Designing a minibinder for the phosphocarrier protein HPr

The target is the phosphocarrier protein HPr from Actinomycetes.

Target sequence: MPDRSVVIASANGLHARPASLFVQAVAASGLAVELTRGDKTLNASSILGLISLGLQHGDEVTLHAEGDNADAVLDDLAGFLGTDHDA

Starting binder sequence: SARRRRYWRRFERLLRREPPADRERIYEAARRGDGAALRRAIIEVFGEDRDMETLEFLAEFIDFLDEESQ

Computed backbone of the complex, before any changes:
Amino acid sequence: MPDRSVVIASANGLHARPASLFVQAVAASGLAVELTRGDKTLNASSILGLISLGLQHGDEVTLHAEGDNADAVLDDLAGFLGTDHDA
Amino acid sequence: SARRRRYWRRFERLLRREPPADRERIYEAARRGDGAALRRAIIEVFGEDRDMETLEFLAEFIDFLDEESQ
């Protein structure tokens, strides 16, 4: 199953700066990546969508993608979210 | 503050290009001091059909507004 769960590590959550970098990585992957938090799912390439979720430090999200390299893409994206960009 | 003035000045330049009804929705939420409504109105008015630079600024502006409401 091409899903990956990760806990947001950035001390100030997924604010505009890390959110912009994450969206660029999703776009560069060429895959349709979905992000789920609780009962909300959105396209992970939507920076205003991501900001609207209010993702905080310690929130758990799930990434979903399909495609030939989905496992590698999801590993990279989860690694990004699991890194504290505010340290 | 200079930071607040800079953010609002740039945001208002973007807002001037929007239809009057959309501008009114934004200013109405701002007048009420309803941060959640203001955030929602910004997302609804500007959506995703903008260039990336504009969307990145709007995300930064929303972050700024959230910081002020803490």
């Amino acid at each position: 199953m091409p899903d990956r769960s990760v806990v947001i590590a950035s001390a100030n959550g997924l604010h505009a700066r890390p959110a912009s970098l994450f969206v660029q990585a999703v776009a560069a992957s060429g895959l349709a990546v979905e992000l789920t938090r609780g009962d909300k799912t959105l396209n992970a390439s939507s920076i205003l969508g991501l900001i609207s979720l209010g993702l905080q430090h310690g929130d758990e999200v799930t990434l979903h993608a399909e495609g030939d390299n989905a496992d590698a893409v999801l590993d990279d994206l989860a690694g990004f979210l699991g890194t504290d960009h505010d340290a | 503050s200079a930071r607040r003035r800079r953010y609002w000045r740039r945001f208002e330049r973007l807002l001037r290009r929007e239809p009057p009804a959309d501008r009114e929705r934004i200013y109405e939420a701002a007048r009420r001091g309803d941060g959640a409504a203001l955030r929602r109105a910004i997302i609804e008015v500007f959506g995703e059909d903008r260039d990336m630079e504009t969307l990145e600024f709007l995300a930064e502006f929303i972050d700024f507004l959230d910081e002020e409401s803490q």

All structures and outcomes here are computed predictions, not laboratory measurements.

Q: Is predicted binding gained or reduced with the binder mutations R39Q+L58N?

A: Reduced. The pair removes a positive charge from helix 3 and puts a polar side chain in place of a hydrophobic one in helix 4. Neither this candidate nor the starting design docks reliably, so contacts cannot explain the difference. The starting design remains the parent, the best design so far.

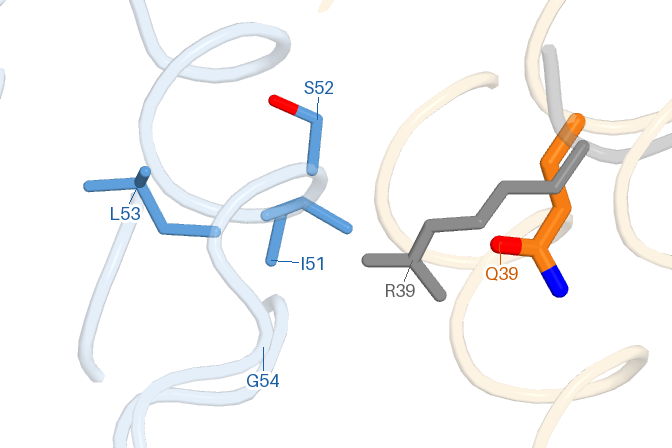
R39Q, with the old side chain in gray, the new one in orange and target Ile51, Ser52, Leu53 and Gly54 in blue. Here and below, any dashes link polar atoms that lie close in one sampled model; only those that persist from model to model count as bonds in the text.

Q: The A37E+M52F candidate is predicted to bind better than the parent. Agree or disagree?

A: Agree, far better, and it becomes the parent. The binder now settles into a defined pose, with Phe52 in helix 4 lying against target Ser20, Val23, Gln24 and Ile47. Binder Glu37, in helix 3, makes no lasting contact. An aromatic ring covering this partly hydrophobic patch is a plausible explanation, although the two mutations are not tested separately.

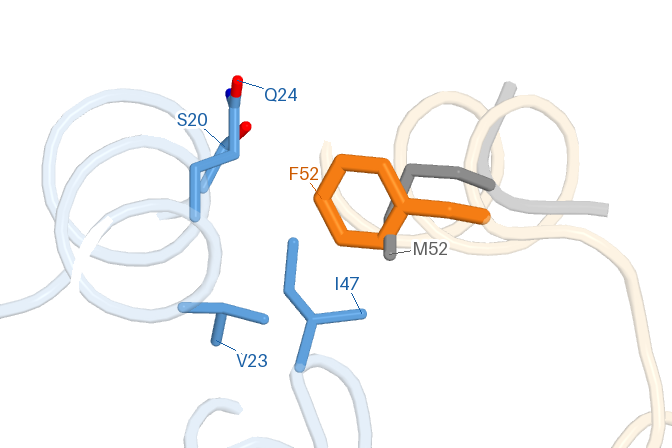
M52F beside target Ser20, Val23, Gln24 and Ile47.

Q: Should I expect L55E+D63N to leave binding intact, or change it?

A: Expect a large change for the worse. In the parent's helix 4, Leu55 rests against target Leu48, and Asp63 hydrogen-bonds to the backbone of target Ala16. The candidate has no dependable pose. Either charging a hydrophobic contact or neutralizing the aspartate could be responsible.

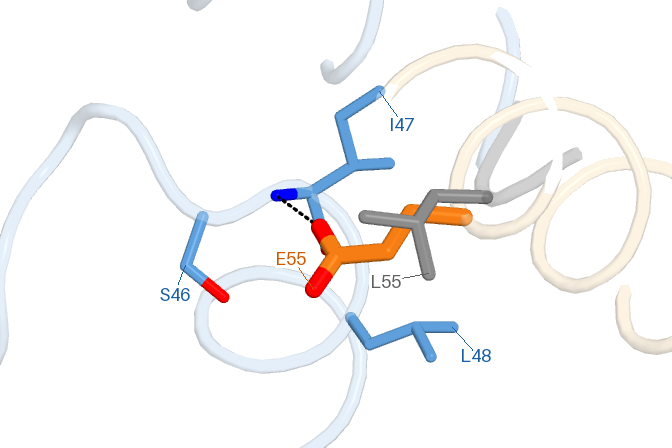
L55E beside target Ser46, Ile47 and Leu48.

Q: What does L58A do to the binder's predicted affinity?

A: It raises it, and the mutation is carried forward. This helix 4 position touches target Leu48 both before and after, so the smaller alanine may simply fit more comfortably. The gain comes despite a lost hydrogen bond between binder Glu48 and target Ser46.

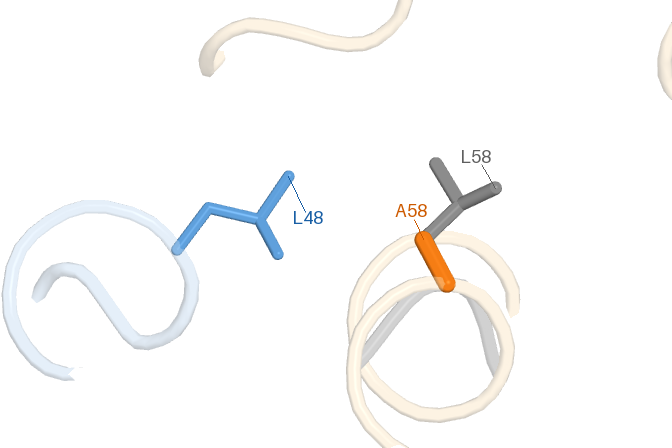
L58A beside target Leu48.

Q: Quick question: does L55K improve predicted binding?

A: No, it worsens it. Lysine in helix 4 still meets target Leu48, as leucine does, but a flexible chain with a charged tip is probably a poorer partner for that hydrophobic side chain. The parent keeps Leu55.

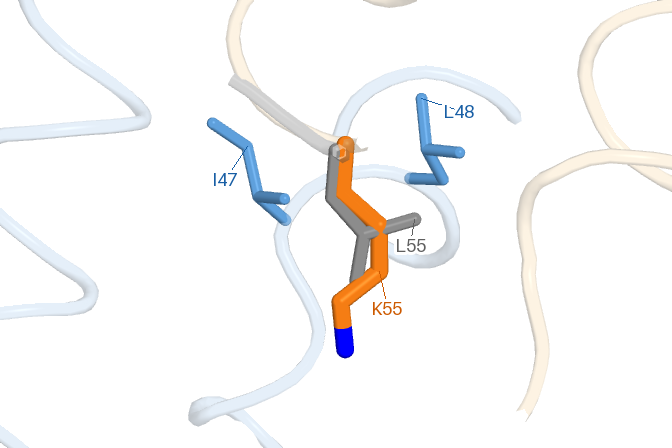
L55K beside target Ile47 and Leu48.

Q: Is modelled binding gained or reduced with G47A?

A: Neither; it is about the same, and the parent stays. In the binder's loop between helices 3 and 4, glycine and alanine both only graze target Leu48, leaving the added methyl group little to do.

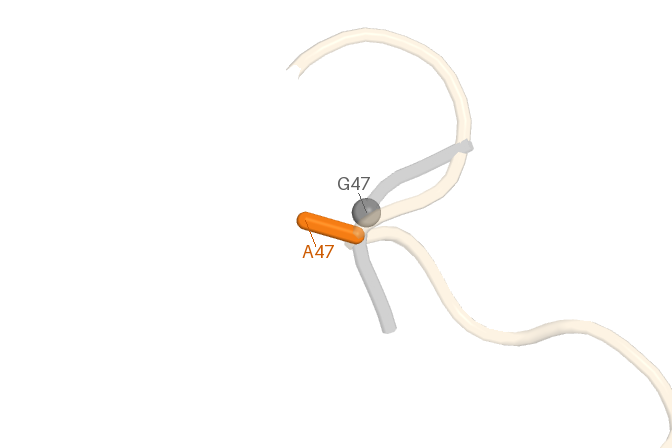
G47A, with no target residue near enough to draw.

Q: The R17E+G47E candidate is predicted to bind better than the parent. Agree or disagree?

A: Agree, and it is the new parent. Binder position 17, in helix 1, has no stable target contact before or after, and loop position 47 gives up its faint touch on target Leu48. Next door, binder Glu48 now rests against target Ser46 and regains its hydrogen bond there. The benefit may be indirect, through loop shape or overall charge, and cannot be assigned to either mutation.

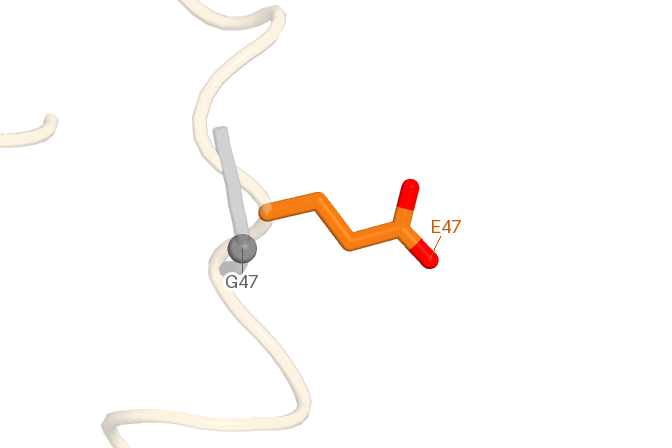
G47E, with no target residue within drawing range.

Q: Should I expect F52L+D63E to preserve binding, or change it?

A: Expect it to become much worse. Binder Leu52 reaches only target Gln24, giving up the ring's contacts with Ser20, Val23 and Ile47. Binder Glu63 keeps the backbone bond to target Ala16, but touches target His15 without the hydrogen bond that Asp63 makes in the parent. Binder Ile43 and Ile62 also lose contacts, though Leu55 gains one with target Ile47. Both mutations may contribute.

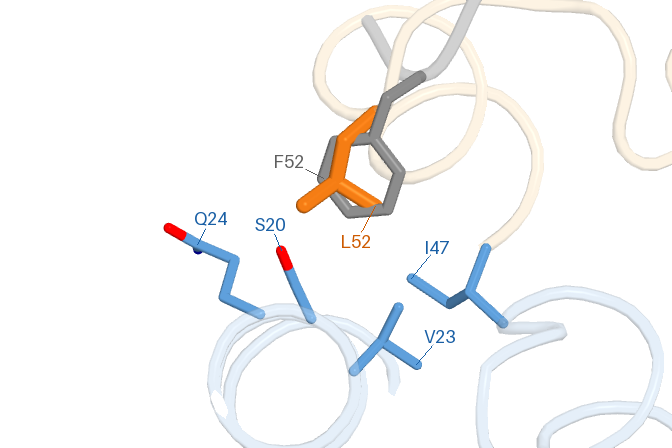
F52L beside target Ser20, Val23, Gln24 and Ile47.

Q: What does F52Y do to computed affinity?

A: It lowers it sharply. The tyrosine hydrogen-bonds to target Ser20, including its backbone, but phenylalanine's packing disappears. Binder Glu56 also stops packing against target Ser20, and binder Asp63 loses its bond to target His15. Accommodating the hydroxyl seems to displace the ring, at a cost the new bonds do not repay.

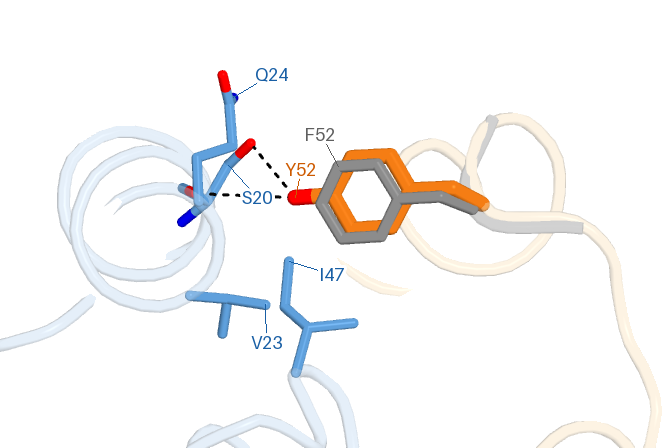
F52Y beside target Ser20, Val23, Gln24 and Ile47.

Q: Briefly, does R39E+F46Y improve predicted binding?

A: No, it is far worse, with no reliable pose. The parent's Arg39, in helix 3, donates a hydrogen bond to the backbone of target Ile51, which a glutamate side chain cannot do. Binder Phe46, in the loop, only brushes target Leu48. The charge reversal is a reasonable suspect, but the added hydroxyl may matter too.

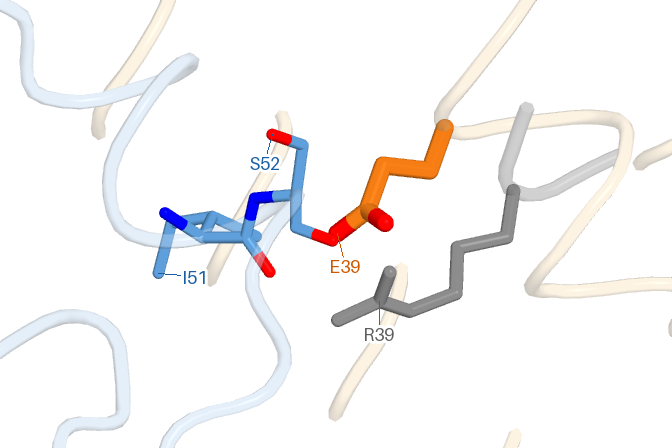
R39E laid onto the parent's pose, beside target Ile51 and Ser52.

Q: Is predicted binding gained or reduced with F46L+E48L?

A: Greatly reduced. In the parent's loop, Glu48 lies against target Ser46 and Leu48, hydrogen-bonding to the serine and to the leucine's backbone. Its nonpolar replacement cannot make those bonds and holds no steady contact. Binder position 46 still just skims target Leu48, while binder Asp63 loses its bond to target His15. The missing polar contacts probably contribute.

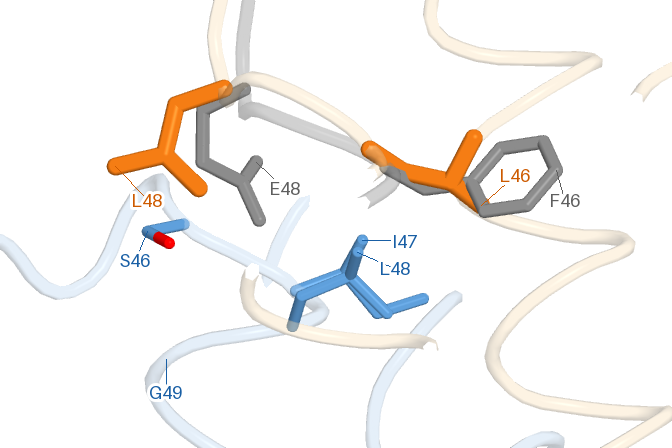
E48L and F46L beside target Ser46, Ile47, Leu48 and Gly49.

Q: The E48D+A59L candidate is predicted to bind better than the parent. Agree or disagree?

A: Disagree; it fares far worse and no longer docks convincingly. The parent's Ala59, in helix 4, nestles among target Ala16, Ile47 and Ile51, where leucine may be too bulky. The loop's acidic side chain is shortened too, so this candidate alone cannot separate the effects.

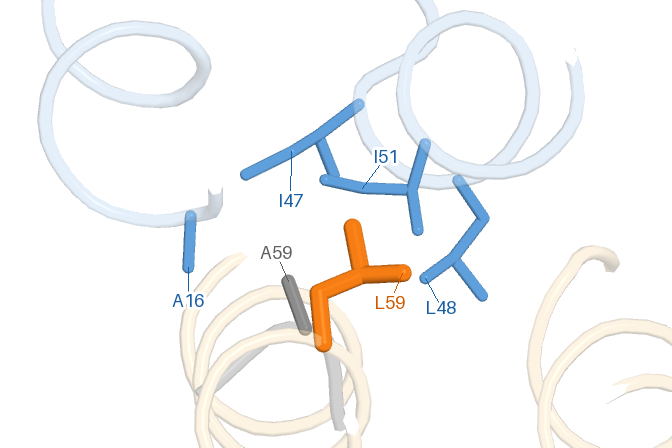
A59L laid onto the parent's pose, beside target Ala16, Ile47, Leu48 and Ile51.

Q: Should I expect E48D alone to leave binding intact, or change it?

A: Expect it to stay about intact; the parent keeps Glu48. Aspartate retains the packing and hydrogen bond with target Ser46 while losing those with target Leu48, suggesting that the serine is the more important partner. This also points to A59L as the damaging mutation in the previous candidate.

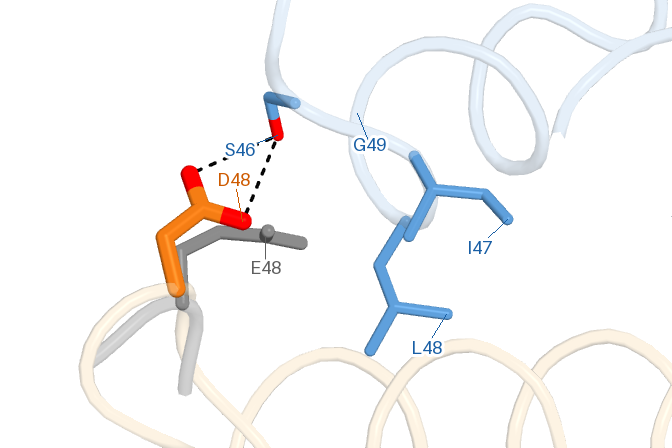
E48D beside target Ser46, Ile47, Leu48 and Gly49.

Q: What does E56D do to predicted affinity?

A: It lowers it greatly. The shorter acid in helix 4 still hydrogen-bonds to target Ser20 but no longer packs against it. Binder Phe52 also loses that serine, and binder Glu48 lets go of target Ser46. Keeping the bond with less reach may pull the binder out of position.

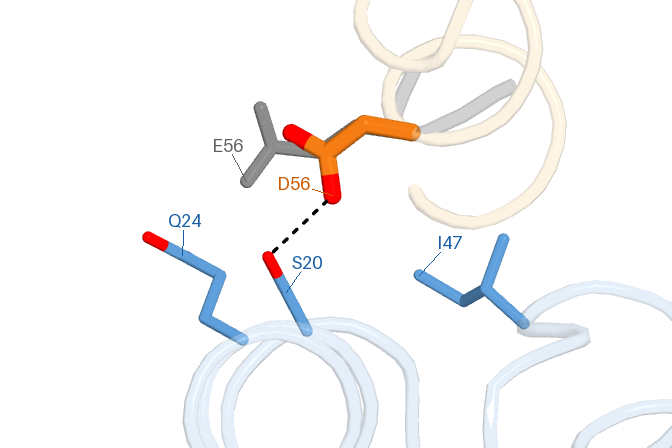
E56D beside target Ser20, Gln24 and Ile47.

Q: Quick question: is I43F+A59P predicted to bind better?

A: No, far worse, and its placement becomes uncertain. The parent's Ile43, in helix 3, touches target Ser52, and its Ala59 sits against target Ala16, Ile47 and Ile51. Phenylalanine could crowd the first site, while proline, lacking a backbone NH, could distort helix 4 at the second.

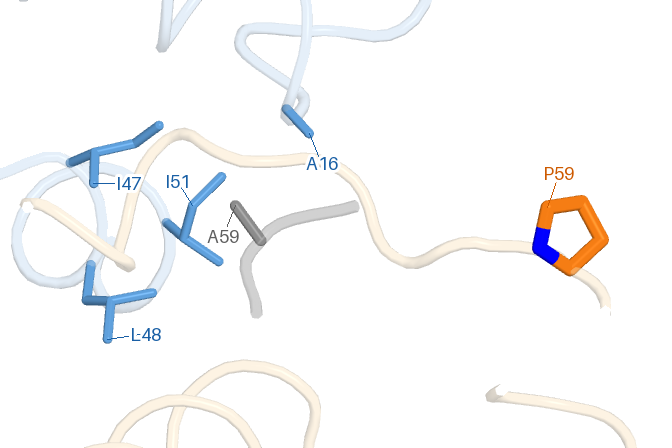
A59P laid onto the parent's pose, beside target Ala16, Ile47, Leu48 and Ile51.

Q: Is computed binding gained or reduced with F52E?

A: Reduced, by a wide margin. Glutamate finds no lasting contact where the ring covers target Ser20, Val23, Gln24 and Ile47. Binder Glu48 loses target Ser46, and binder Glu56 loses its packing with target Ser20, although binder Asp63 gains packing with target His15. A charged group appears ill suited to this partly hydrophobic patch.

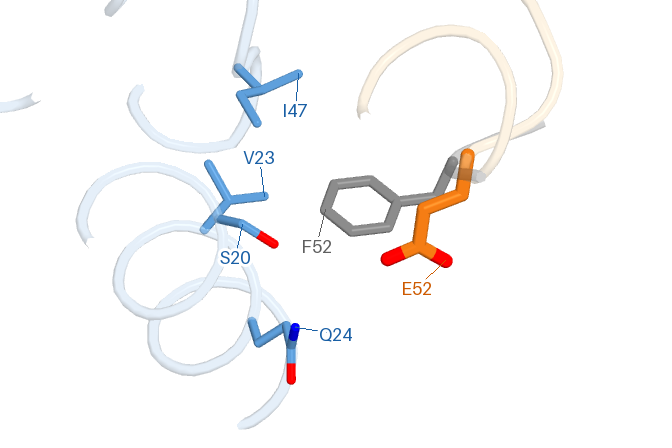
F52E beside target Ser20, Val23, Gln24 and Ile47.

Q: The F46D+E48D candidate is predicted to bind better than the parent. Agree or disagree?

A: Disagree; it is much worse and has no trustworthy pose. Since E48D alone is tolerated, F46D is implicated, at least in this combination. The slight contact of binder Phe46 with target Leu48 does not explain such a loss; perhaps the ring supports the binder's own loop.

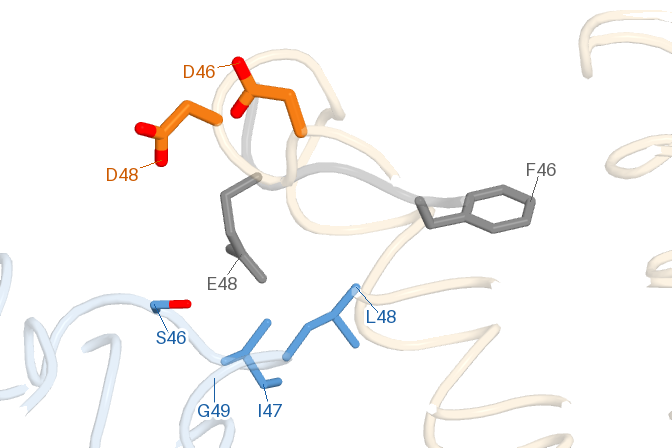
E48D and F46D laid onto the parent's pose, beside target Ser46, Ile47, Leu48 and Gly49.

Q: Should I expect F46E+I62V to leave binding intact, or change it?

A: Expect a steep decline. Binder Glu46 lies against target Ser46 and Leu48 and hydrogen-bonds to Ser46 and the Ile47 backbone, and binder Arg39 and Ile42 gain contacts too. However, binder Glu48 loses target Ser46, and binder Asp63 its bond to target His15. In helix 4, the smaller Val62 still touches target Ile51. The new acid may compete with Glu48 and shift the pose, though a cost from valine cannot be excluded.

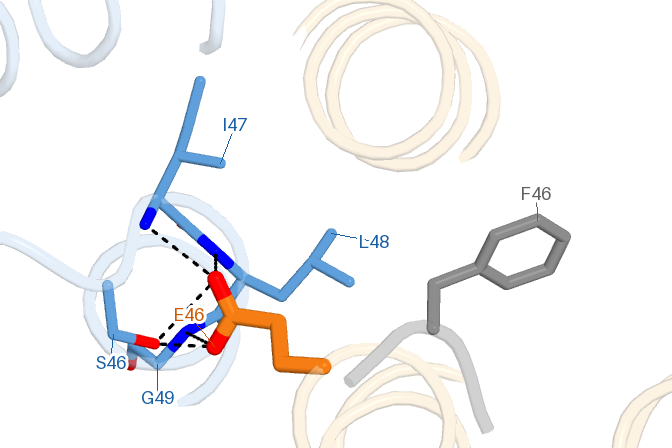
F46E, with the parent laid onto the new pose, beside target Ser46, Ile47, Leu48 and Gly49.

Q: What does E48T do to modelled affinity?

A: It lowers it. Threonine keeps none of glutamate's contacts with target Ser46 and Leu48, and the bond from binder Asp63 to target His15 also goes. Since aspartate is tolerated here, the site seems to prefer a carboxylate to a short, neutral polar group.

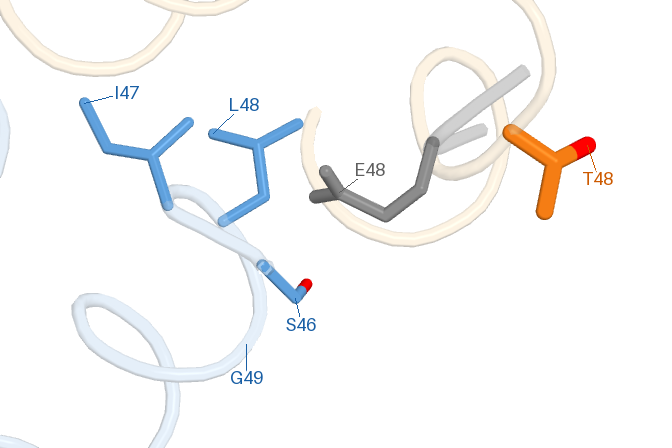
E48T beside target Ser46, Ile47, Leu48 and Gly49.

The best design overall carries R17E+A37E+G47E+M52F+L58A. It is predicted to bind far better than the starting design, with a confidently modelled interface.

Final binder sequence: SARRRRYWRRFERLLREEPPADRERIYEAARRGDGAELRRAIIEVFEEDRDFETLEFAAEFIDFLDEESQ

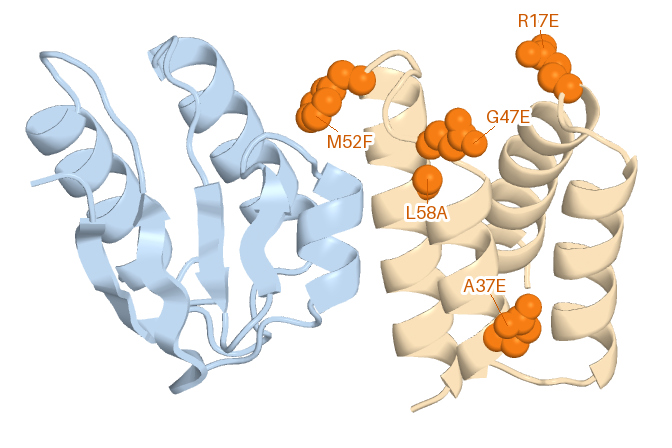
The final complex, with the target in pale blue, the binder in pale orange and side chains that differ from the start as orange spheres.

Against HPr, the predictions favor a binder whose helix 4 presents a closely fitted hydrophobic face. Phe52 covers target Ser20, Val23, Gln24 and Ile47. Binder Leu55 and the small Ala58 meet target Leu48, binder Ala59 fits among target Ala16, Ile47 and Ile51, and binder Ile62 also rests on that Ile51. From helix 3, Ile43 touches target Ser52.

Around this face, they favor well-placed hydrogen bonds: glutamate or aspartate at binder position 48 for target Ser46, glutamate's full reach at 56 for target Ser20, and aspartate at 63 for target His15 and the Ala16 backbone. Binder Arg39 bonds to the backbone of target Ile51. The preferences at 39, 43, 62 and 63 are less certain, because those positions change only in pairs.

The predictions argue against tyrosine or glutamate at binder position 52, charge at 55, a shorter acid at 56, a neutral residue at 48, and probably bulk or proline at 59. Binder Phe46 also seems worth keeping, even though it hardly meets the target.